Student: The target is a cytoplasmic protein from Enterobacteriaceae, possibly just one domain of it: MLIRFLFPLLPCLVLLYSQCVEAWEVTCPSFINITASKVALESVVPVPWQVSSRYEPRLWLDGIVLTQDKPEKRGDLKPETKKLKGKEWQVWDTTFNTGKESDKYWISCVYNSGQAWLSQPVPVSSKSCRAPYLKEPPREKAVSMVCE

The starting design is a 93-residue minibinder: MEPKKAIDEDGNPLSEEDQKTLNSQLAMLAKSLAQEPDITYKPFKAVKLDNGDFAIYQVATDKDGNESLVVAKFRGEKGQEVIYKAEDIAEEQ

Co-folded model of the target and the binder:
Amino acid sequence: MLIRFLFPLLPCLVLLYSQCVEAWEVTCPSFINITASKVALESVVPVPWQVSSRYEPRLWLDGIVLTQDKPEKRGDLKPETKKLKGKEWQVWDTTFNTGKESDKYWISCVYNSGQAWLSQPVPVSSKSCRAPYLKEPPREKAVSMVCE
Amino acid sequence: MEPKKAIDEDGNPLSEEDQKTLNSQLAMLAKSLAQEPDITYKPFKAVKLDNGDFAIYQVATDKDGNESLVVAKFRGEKGQEVIYKAEDIAEEQ
């Protein structure tokens, strides 16, 4: 009697856990602010030139990328370009992401020609990531990546 | 396309079964790379990793003569490529 009531609930619990897999979304802000933007040259400039700088705190978005290991390791994942319903997408296979050491995948928002990066790990549960194909830096537009 | 060196992580030659798997992956890779006619790919090494994946190491040369290291990882028939710049080739090799 008691076992018969428990068995029907067990399949439902398994189905519920399977249906809890959600898409993961990251949005790159269109800009970030830094506390300093002054420049210093390593070399002496020829006379009569003088070095000047301005405070330029806002860095604009240049792109969104996936890397193997942290961005400073320079292992850029090559996306596949796919056309779906007249729109072009960048698509990455992320099933090789183990979440450990040099096999950990990172998403990065790239600012000001690579001067600054906002990076975070891609979830190991994700099998792919996609973002709009960008022919040029988005600048004033935020860009999202969806991983499933 | 055929790498000059195909080994496991211990430096041993691949088994006959693993060599067949690698050959199938090289065929799929060549088909995919044919979609990029402006880039020349030259494989030089393939490694069966301890986790069972294969890594195929290639030098890619663009039409301007710039070289990159391209590592294609395969799990069965599924592949993913990682691109490193020329200066990273010197550090990685």

How does it sit on the target?

Tutor: Mainly through its fifth strand, which runs along the target loop from Arg74 to Lys78. Binder Glu81 and Ile83 make backbone hydrogen bonds with target Lys78 and Asp76, respectively. Nearby, binder Asp53, Lys73, Arg75 and Gln80 gather around target Phe96. These structures are computed, and every effect on binding comes from a calculation rather than a measurement.

Student: What does Lys85→Pro do in the binder?

Tutor: Predicted binding is far stronger, and this becomes the working design. The lysine, in the loop after the fifth strand, has no stable contact, whereas proline rests against target Arg74. Its rigid ring may also steady the loop.

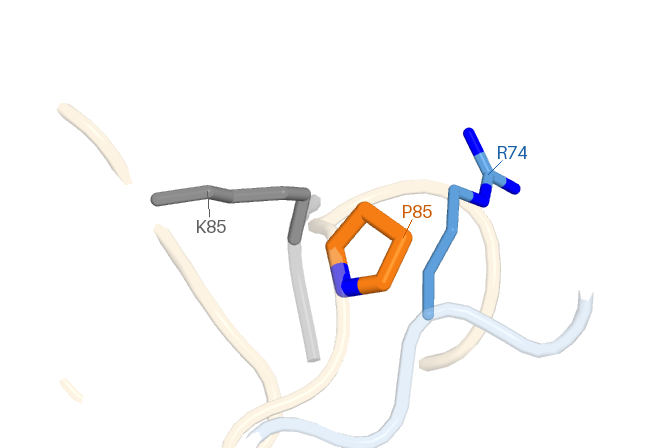
Lys85→Pro beside target Arg74, with the old side chain gray, the new one orange and the target's residues blue. Only one of the repeated predictions is pictured each time, with dashes for its possible hydrogen bonds; the text counts only contacts that most of the models share.

Student: And Ile83→Thr, in the fifth strand?

Tutor: It is predicted to bind far worse, so isoleucine stays. The backbone hydrogen bond to target Asp76 survives, but the packing against target Lys78 goes. Threonine is probably too small and polar to cover the hydrocarbon part of that lysine.

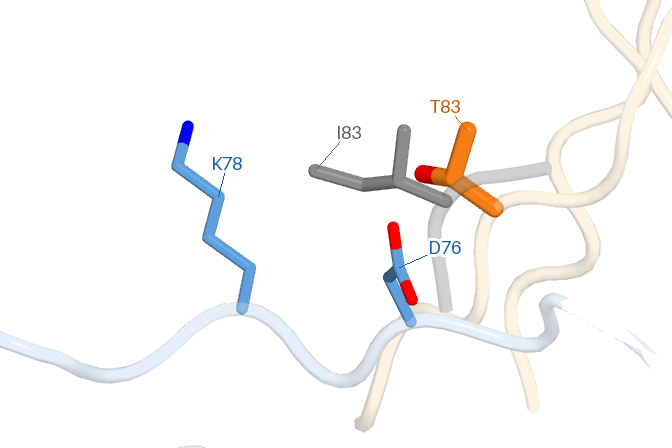
Ile83→Thr with target Asp76 and Lys78.

Student: What about Ala27→Pro, in the first helix?

Tutor: Predicted binding is much weaker, and alanine is kept. It has no lasting target contact, yet the variant cannot be placed reliably on the target. Contacts don't explain this, though proline may disrupt the helix and with it the fold.

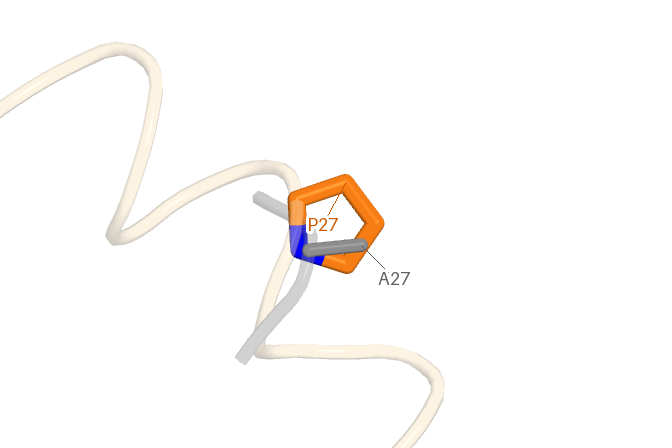
Ala27→Pro laid onto the earlier pose, with no target residue close enough to draw.

Student: How does Glu81→Phe fare?

Tutor: This variant is predicted to bind much worse and is dropped. Glutamate holds target Lys78 through a backbone hydrogen bond, packing and a salt bridge. Phenylalanine only grazes target Asp76 and Lys78, suggesting that its bulky, nonpolar ring unsettles the backbone pairing.

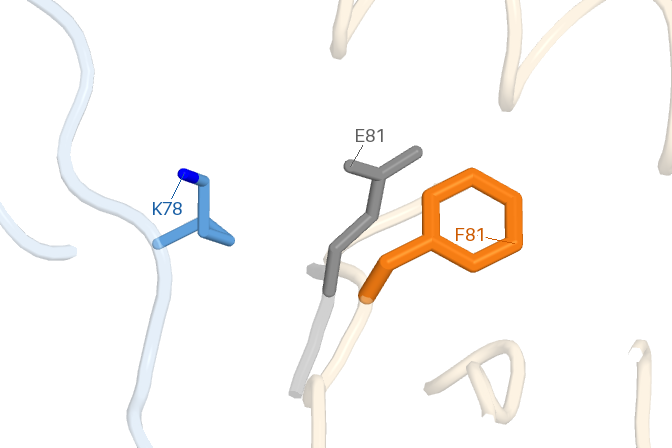
Glu81→Phe with target Lys78.

Student: Next door on that strand, what comes of Gln80→Tyr?

Tutor: Far weaker predicted binding. In the working design, glutamine hydrogen-bonds to the target's Asp93 backbone and to Tyr105, while lying against its Phe96 and Tyr105. With tyrosine, no dependable bound arrangement emerges. A rigid ring probably cannot reproduce the bonds of the slim amide.

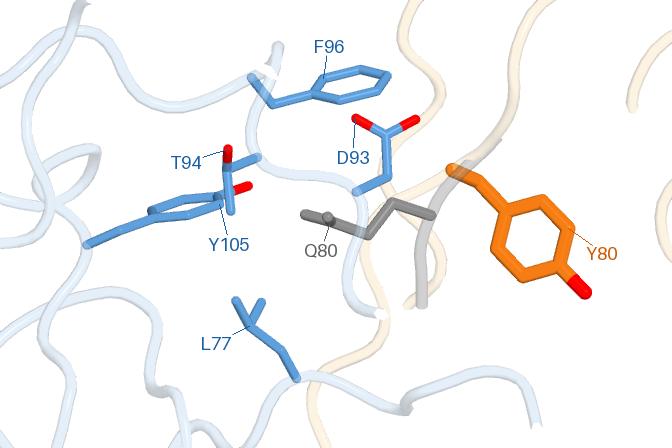
Gln80→Tyr laid onto the earlier pose, near target Asp93, Phe96 and Tyr105.

Student: And a smaller residue there, Gln80→Val?

Tutor: It too is predicted to bind far worse, and its placement is uncertain. Valine is short and its side chain cannot form hydrogen bonds, so excess bulk is unlikely to be the only problem at this position.

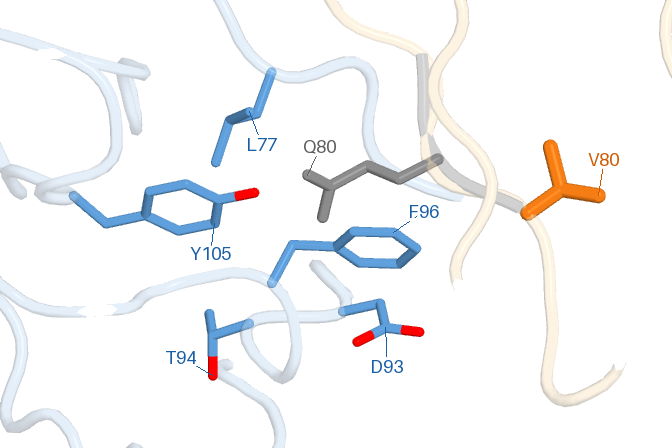
Gln80→Val laid onto the earlier pose, near target Leu77, Asp93, Phe96 and Tyr105.

Student: What happens with Tyr84→Asp, at the strand's end?

Tutor: Predicted binding is much weaker, so the working design stands. Tyrosine lies over target Arg74 and Gly75 and hydrogen-bonds to target Gln68. Aspartate might seem a good partner for arginine, but the variant has no convincing pose. The ring's broad surface probably matters more than an added charge.

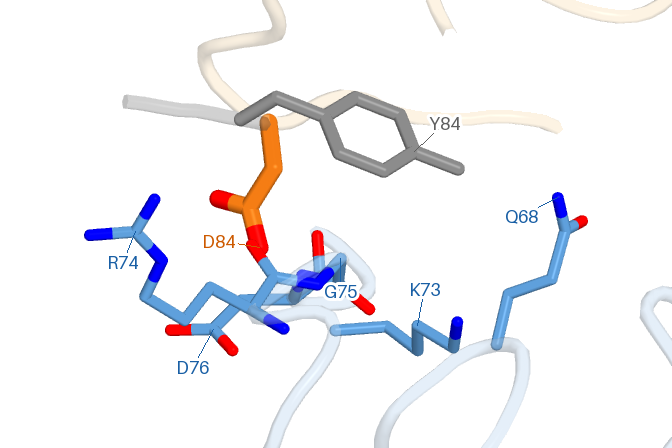
Tyr84→Asp laid onto the earlier pose, near target Gln68, Arg74 and Gly75.

Student: Back at position 80, how about Gln80→Trp?

Tutor: That is predicted to bind far worse, with no trustworthy complex. Tryptophan offers plenty of surface for target Phe96 and Tyr105, but presumably cannot fit while reaching the target's Asp93 backbone. Like tyrosine and valine, it lacks the amide, and glutamine stays.

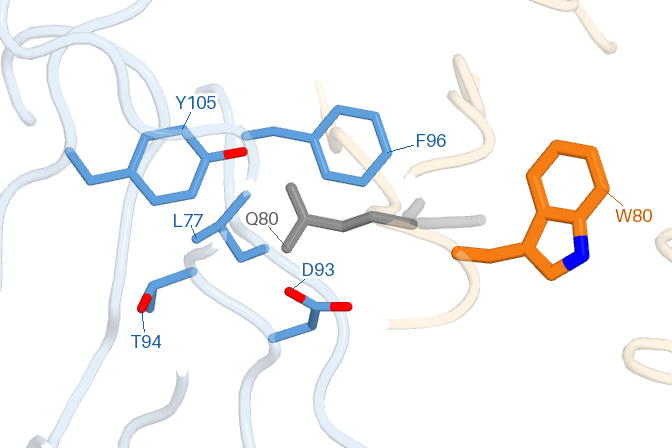
Gln80→Trp laid onto the earlier pose, near target Asp93, Phe96 and Tyr105.

Student: What does Val82→Asn give?

Tutor: Much weaker predicted binding, so valine is retained. From the middle of the fifth strand it nestles against target Gln68 and Gly75, while the asparagine variant finds no clear seat. Burying a polar group without suitable partners is costly, which may be the trouble here.

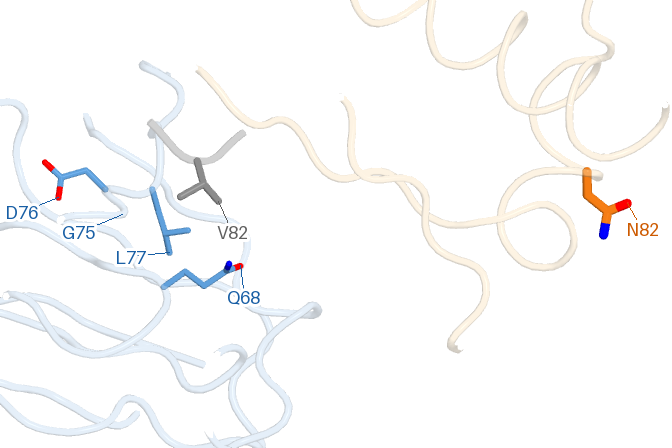
Val82→Asn laid onto the earlier pose, near target Gln68, Gly75, Asp76 and Leu77.

Student: In the binder's fourth strand, what about Lys73→Leu?

Tutor: Predicted binding is about the same, and the substitution is not carried forward. Leucine still touches target Phe96 but loses the salt bridge to target Asp103. Binder Arg75 also loses its bond to the target's Thr95 backbone, and binder Lys78 its packing on target Asp93. The salt bridge seems dispensable while Phe96 stays covered.

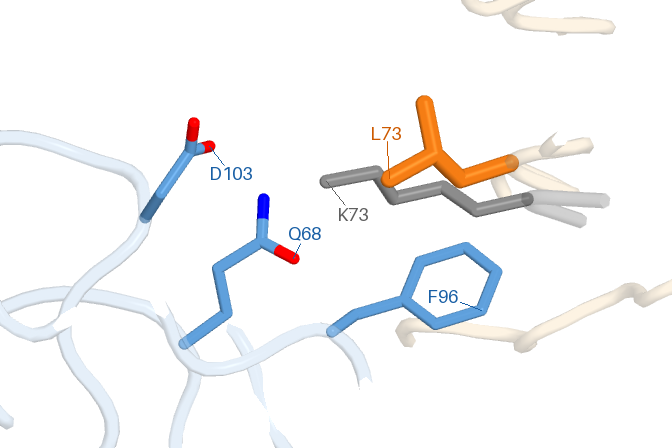
Binder Lys73→Leu with target Gln68, Phe96 and Asp103.

Student: How does Glu81→His compare with the working design?

Tutor: It is predicted to bind about equally well, so glutamate remains. Histidine gives up the salt bridge to target Lys78 but, unlike phenylalanine, keeps the backbone bond and packing, which suggests those matter more than charge. Elsewhere, binder Lys78 trades packing on target Asp93 for a hydrogen bond to target Thr95, and binder Gln80 leaves target Phe96.

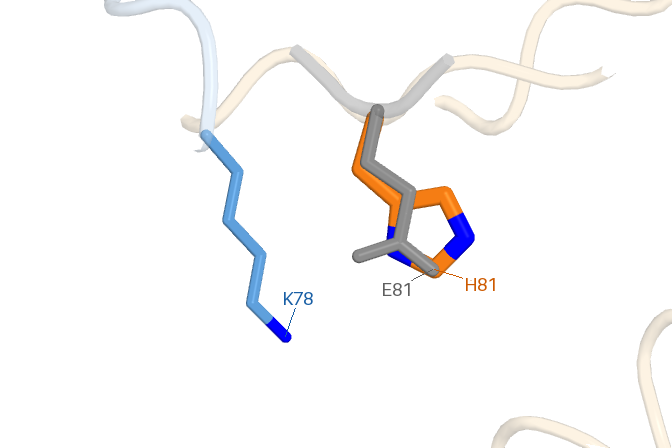
Glu81→His with target Lys78.

Student: And reversing a charge on the binder's fifth strand, Lys78→Glu?

Tutor: Predicted binding is essentially unchanged, and lysine stays. Its packing and salt bridge with target Asp93 give way to two negative charges close together. That would normally be unfavorable, so this pairing probably contributes little, perhaps because water screens it.

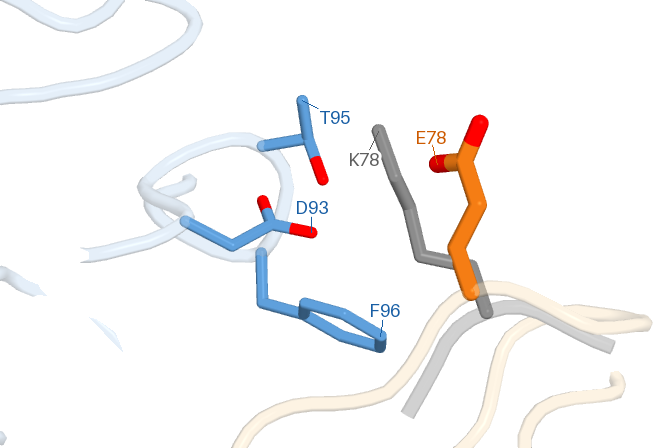
Binder Lys78→Glu with target Asp93, Thr95 and Phe96.

Student: What comes of the step Tyr84→Asn?

Tutor: The variant is predicted to bind far worse and is set aside. No reliable pose replaces tyrosine's contacts with target Gln68, Arg74 and Gly75. Since neutral asparagine suffers as aspartate does, the missing ring is a likelier cause than charge.

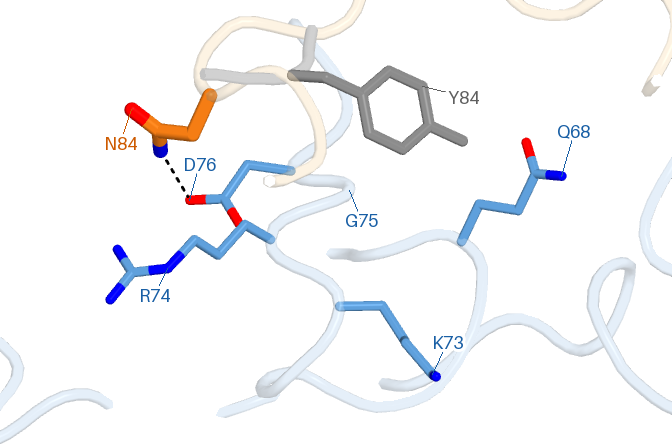
Tyr84→Asn with target Gln68, Arg74 and Gly75.

Student: What about Phe74→Met, in the fourth strand?

Tutor: It is predicted to bind better, and joins Pro85 in the working design. Both side chains only brush target Phe96, and binder Lys78 loses its packing on target Asp93, so the contacts don't account for the gain. Flexible methionine might let the binder's sheet settle differently.

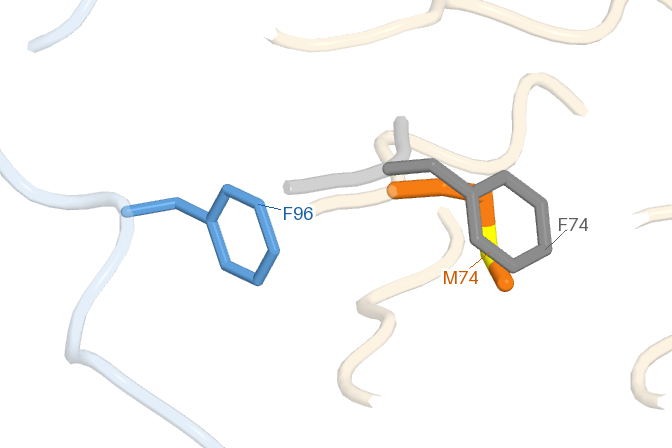
Binder Phe74→Met with target Phe96.

Student: From there, what does Val82→Leu do?

Tutor: It makes predicted binding far weaker, and valine stays. Valine now fits against target Gln68, Gly75 and Leu77. Leucine loses Gly75, and a new hydrogen bond from binder Lys73 to target Gln68 does not compensate. Taken with asparagine, this suggests the site needs something both nonpolar and compact.

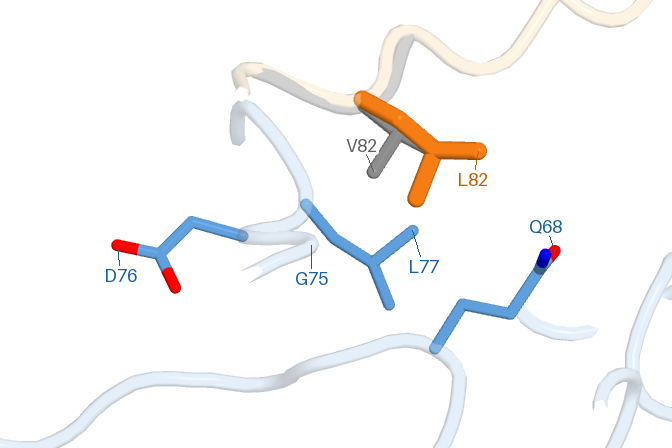
Val82→Leu with target Gln68, Gly75, Asp76 and Leu77.

Student: And Arg75→Ala, in the fourth strand?

Tutor: Predicted binding is much weaker, so arginine is kept. It stretches along target Phe96 and hydrogen-bonds to the target's Thr95 backbone. Alanine leaves the complex ill-defined, probably because it can do neither. The Lys73→Leu variant tolerates losing that bond, so the packing may matter more.

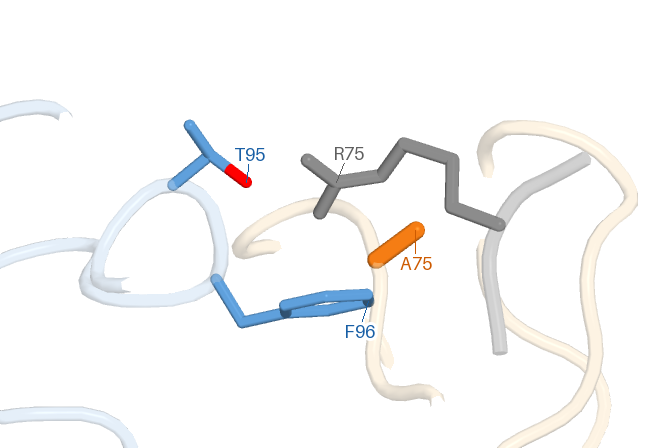
Binder Arg75→Ala laid onto the earlier pose, near target Thr95 and Phe96.

Student: How does the binder's Lys73→His turn out?

Tutor: It is predicted to bind far worse and is not adopted. Histidine hydrogen-bonds to target Gln68 instead of meeting Phe96 and Asp103. Binder Arg75 shifts its bonding from target Thr95 to Gln68 and Asp103, binder Asp53 leaves target Phe96, and binder Gln80 leaves target Leu77. Since leucine is tolerated here, the lost packing and wider rearrangement are likelier culprits than the lost charge.

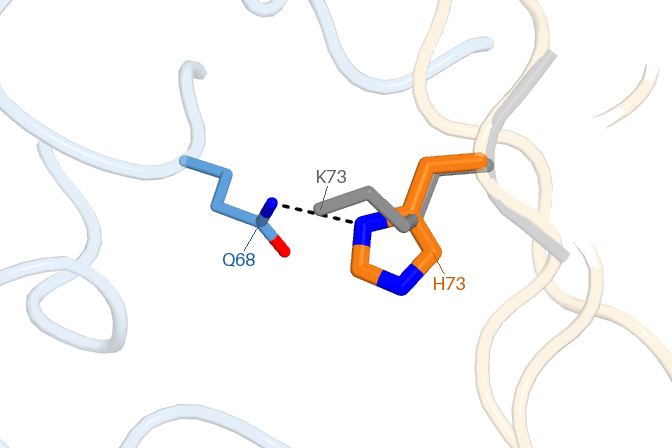
Binder Lys73→His with target Gln68, the old binder laid onto the new pose.

Student: Which design ranks highest overall?

Tutor: The one carrying Lys85→Pro and Phe74→Met, which is predicted to bind far better than the start, with a confidently modelled interface: MEPKKAIDEDGNPLSEEDQKTLNSQLAMLAKSLAQEPDITYKPFKAVKLDNGDFAIYQVATDKDGNESLVVAKMRGEKGQEVIYPAEDIAEEQ

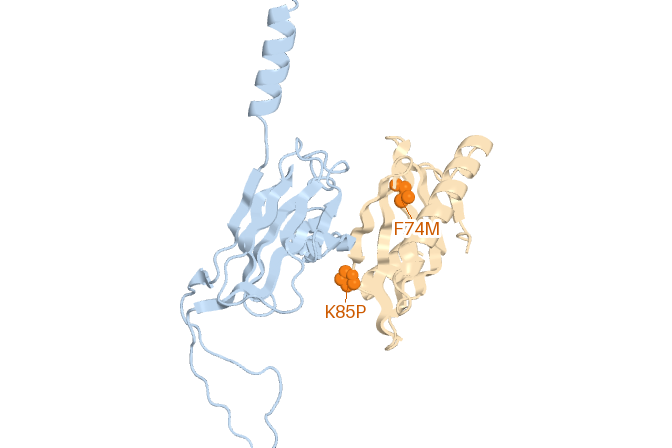
The final complex, with the target pale blue, the binder pale orange and the substituted side chains, Pro85 and Met74, as orange spheres.

Student: So what does this target want from a binder?

Tutor: The predictions favor a strand paired with the backbone of target Asp76 and Lys78, carrying closely fitted side chains. On the binder, that means glutamine's amide at 80, compact valine at 82, nonpolar isoleucine at 83 and tyrosine's ring at 84, followed by proline at 85 against target Arg74. Position 81 accepts glutamate or histidine, both of which preserve the pairing.

They also favor covering target Phe96 with the binder's long Arg75 and either lysine or leucine at 73, with methionine preferred to phenylalanine between them. The individual salt bridges from binder positions 73, 78 and 81 appear to matter less than this packing. The predictions argue against aromatic rings or valine at 80, phenylalanine at 81, extra bulk at 82, small polar residues at 82 through 84, histidine at 73, trimming Arg75 to alanine, and proline at 27 in the first helix.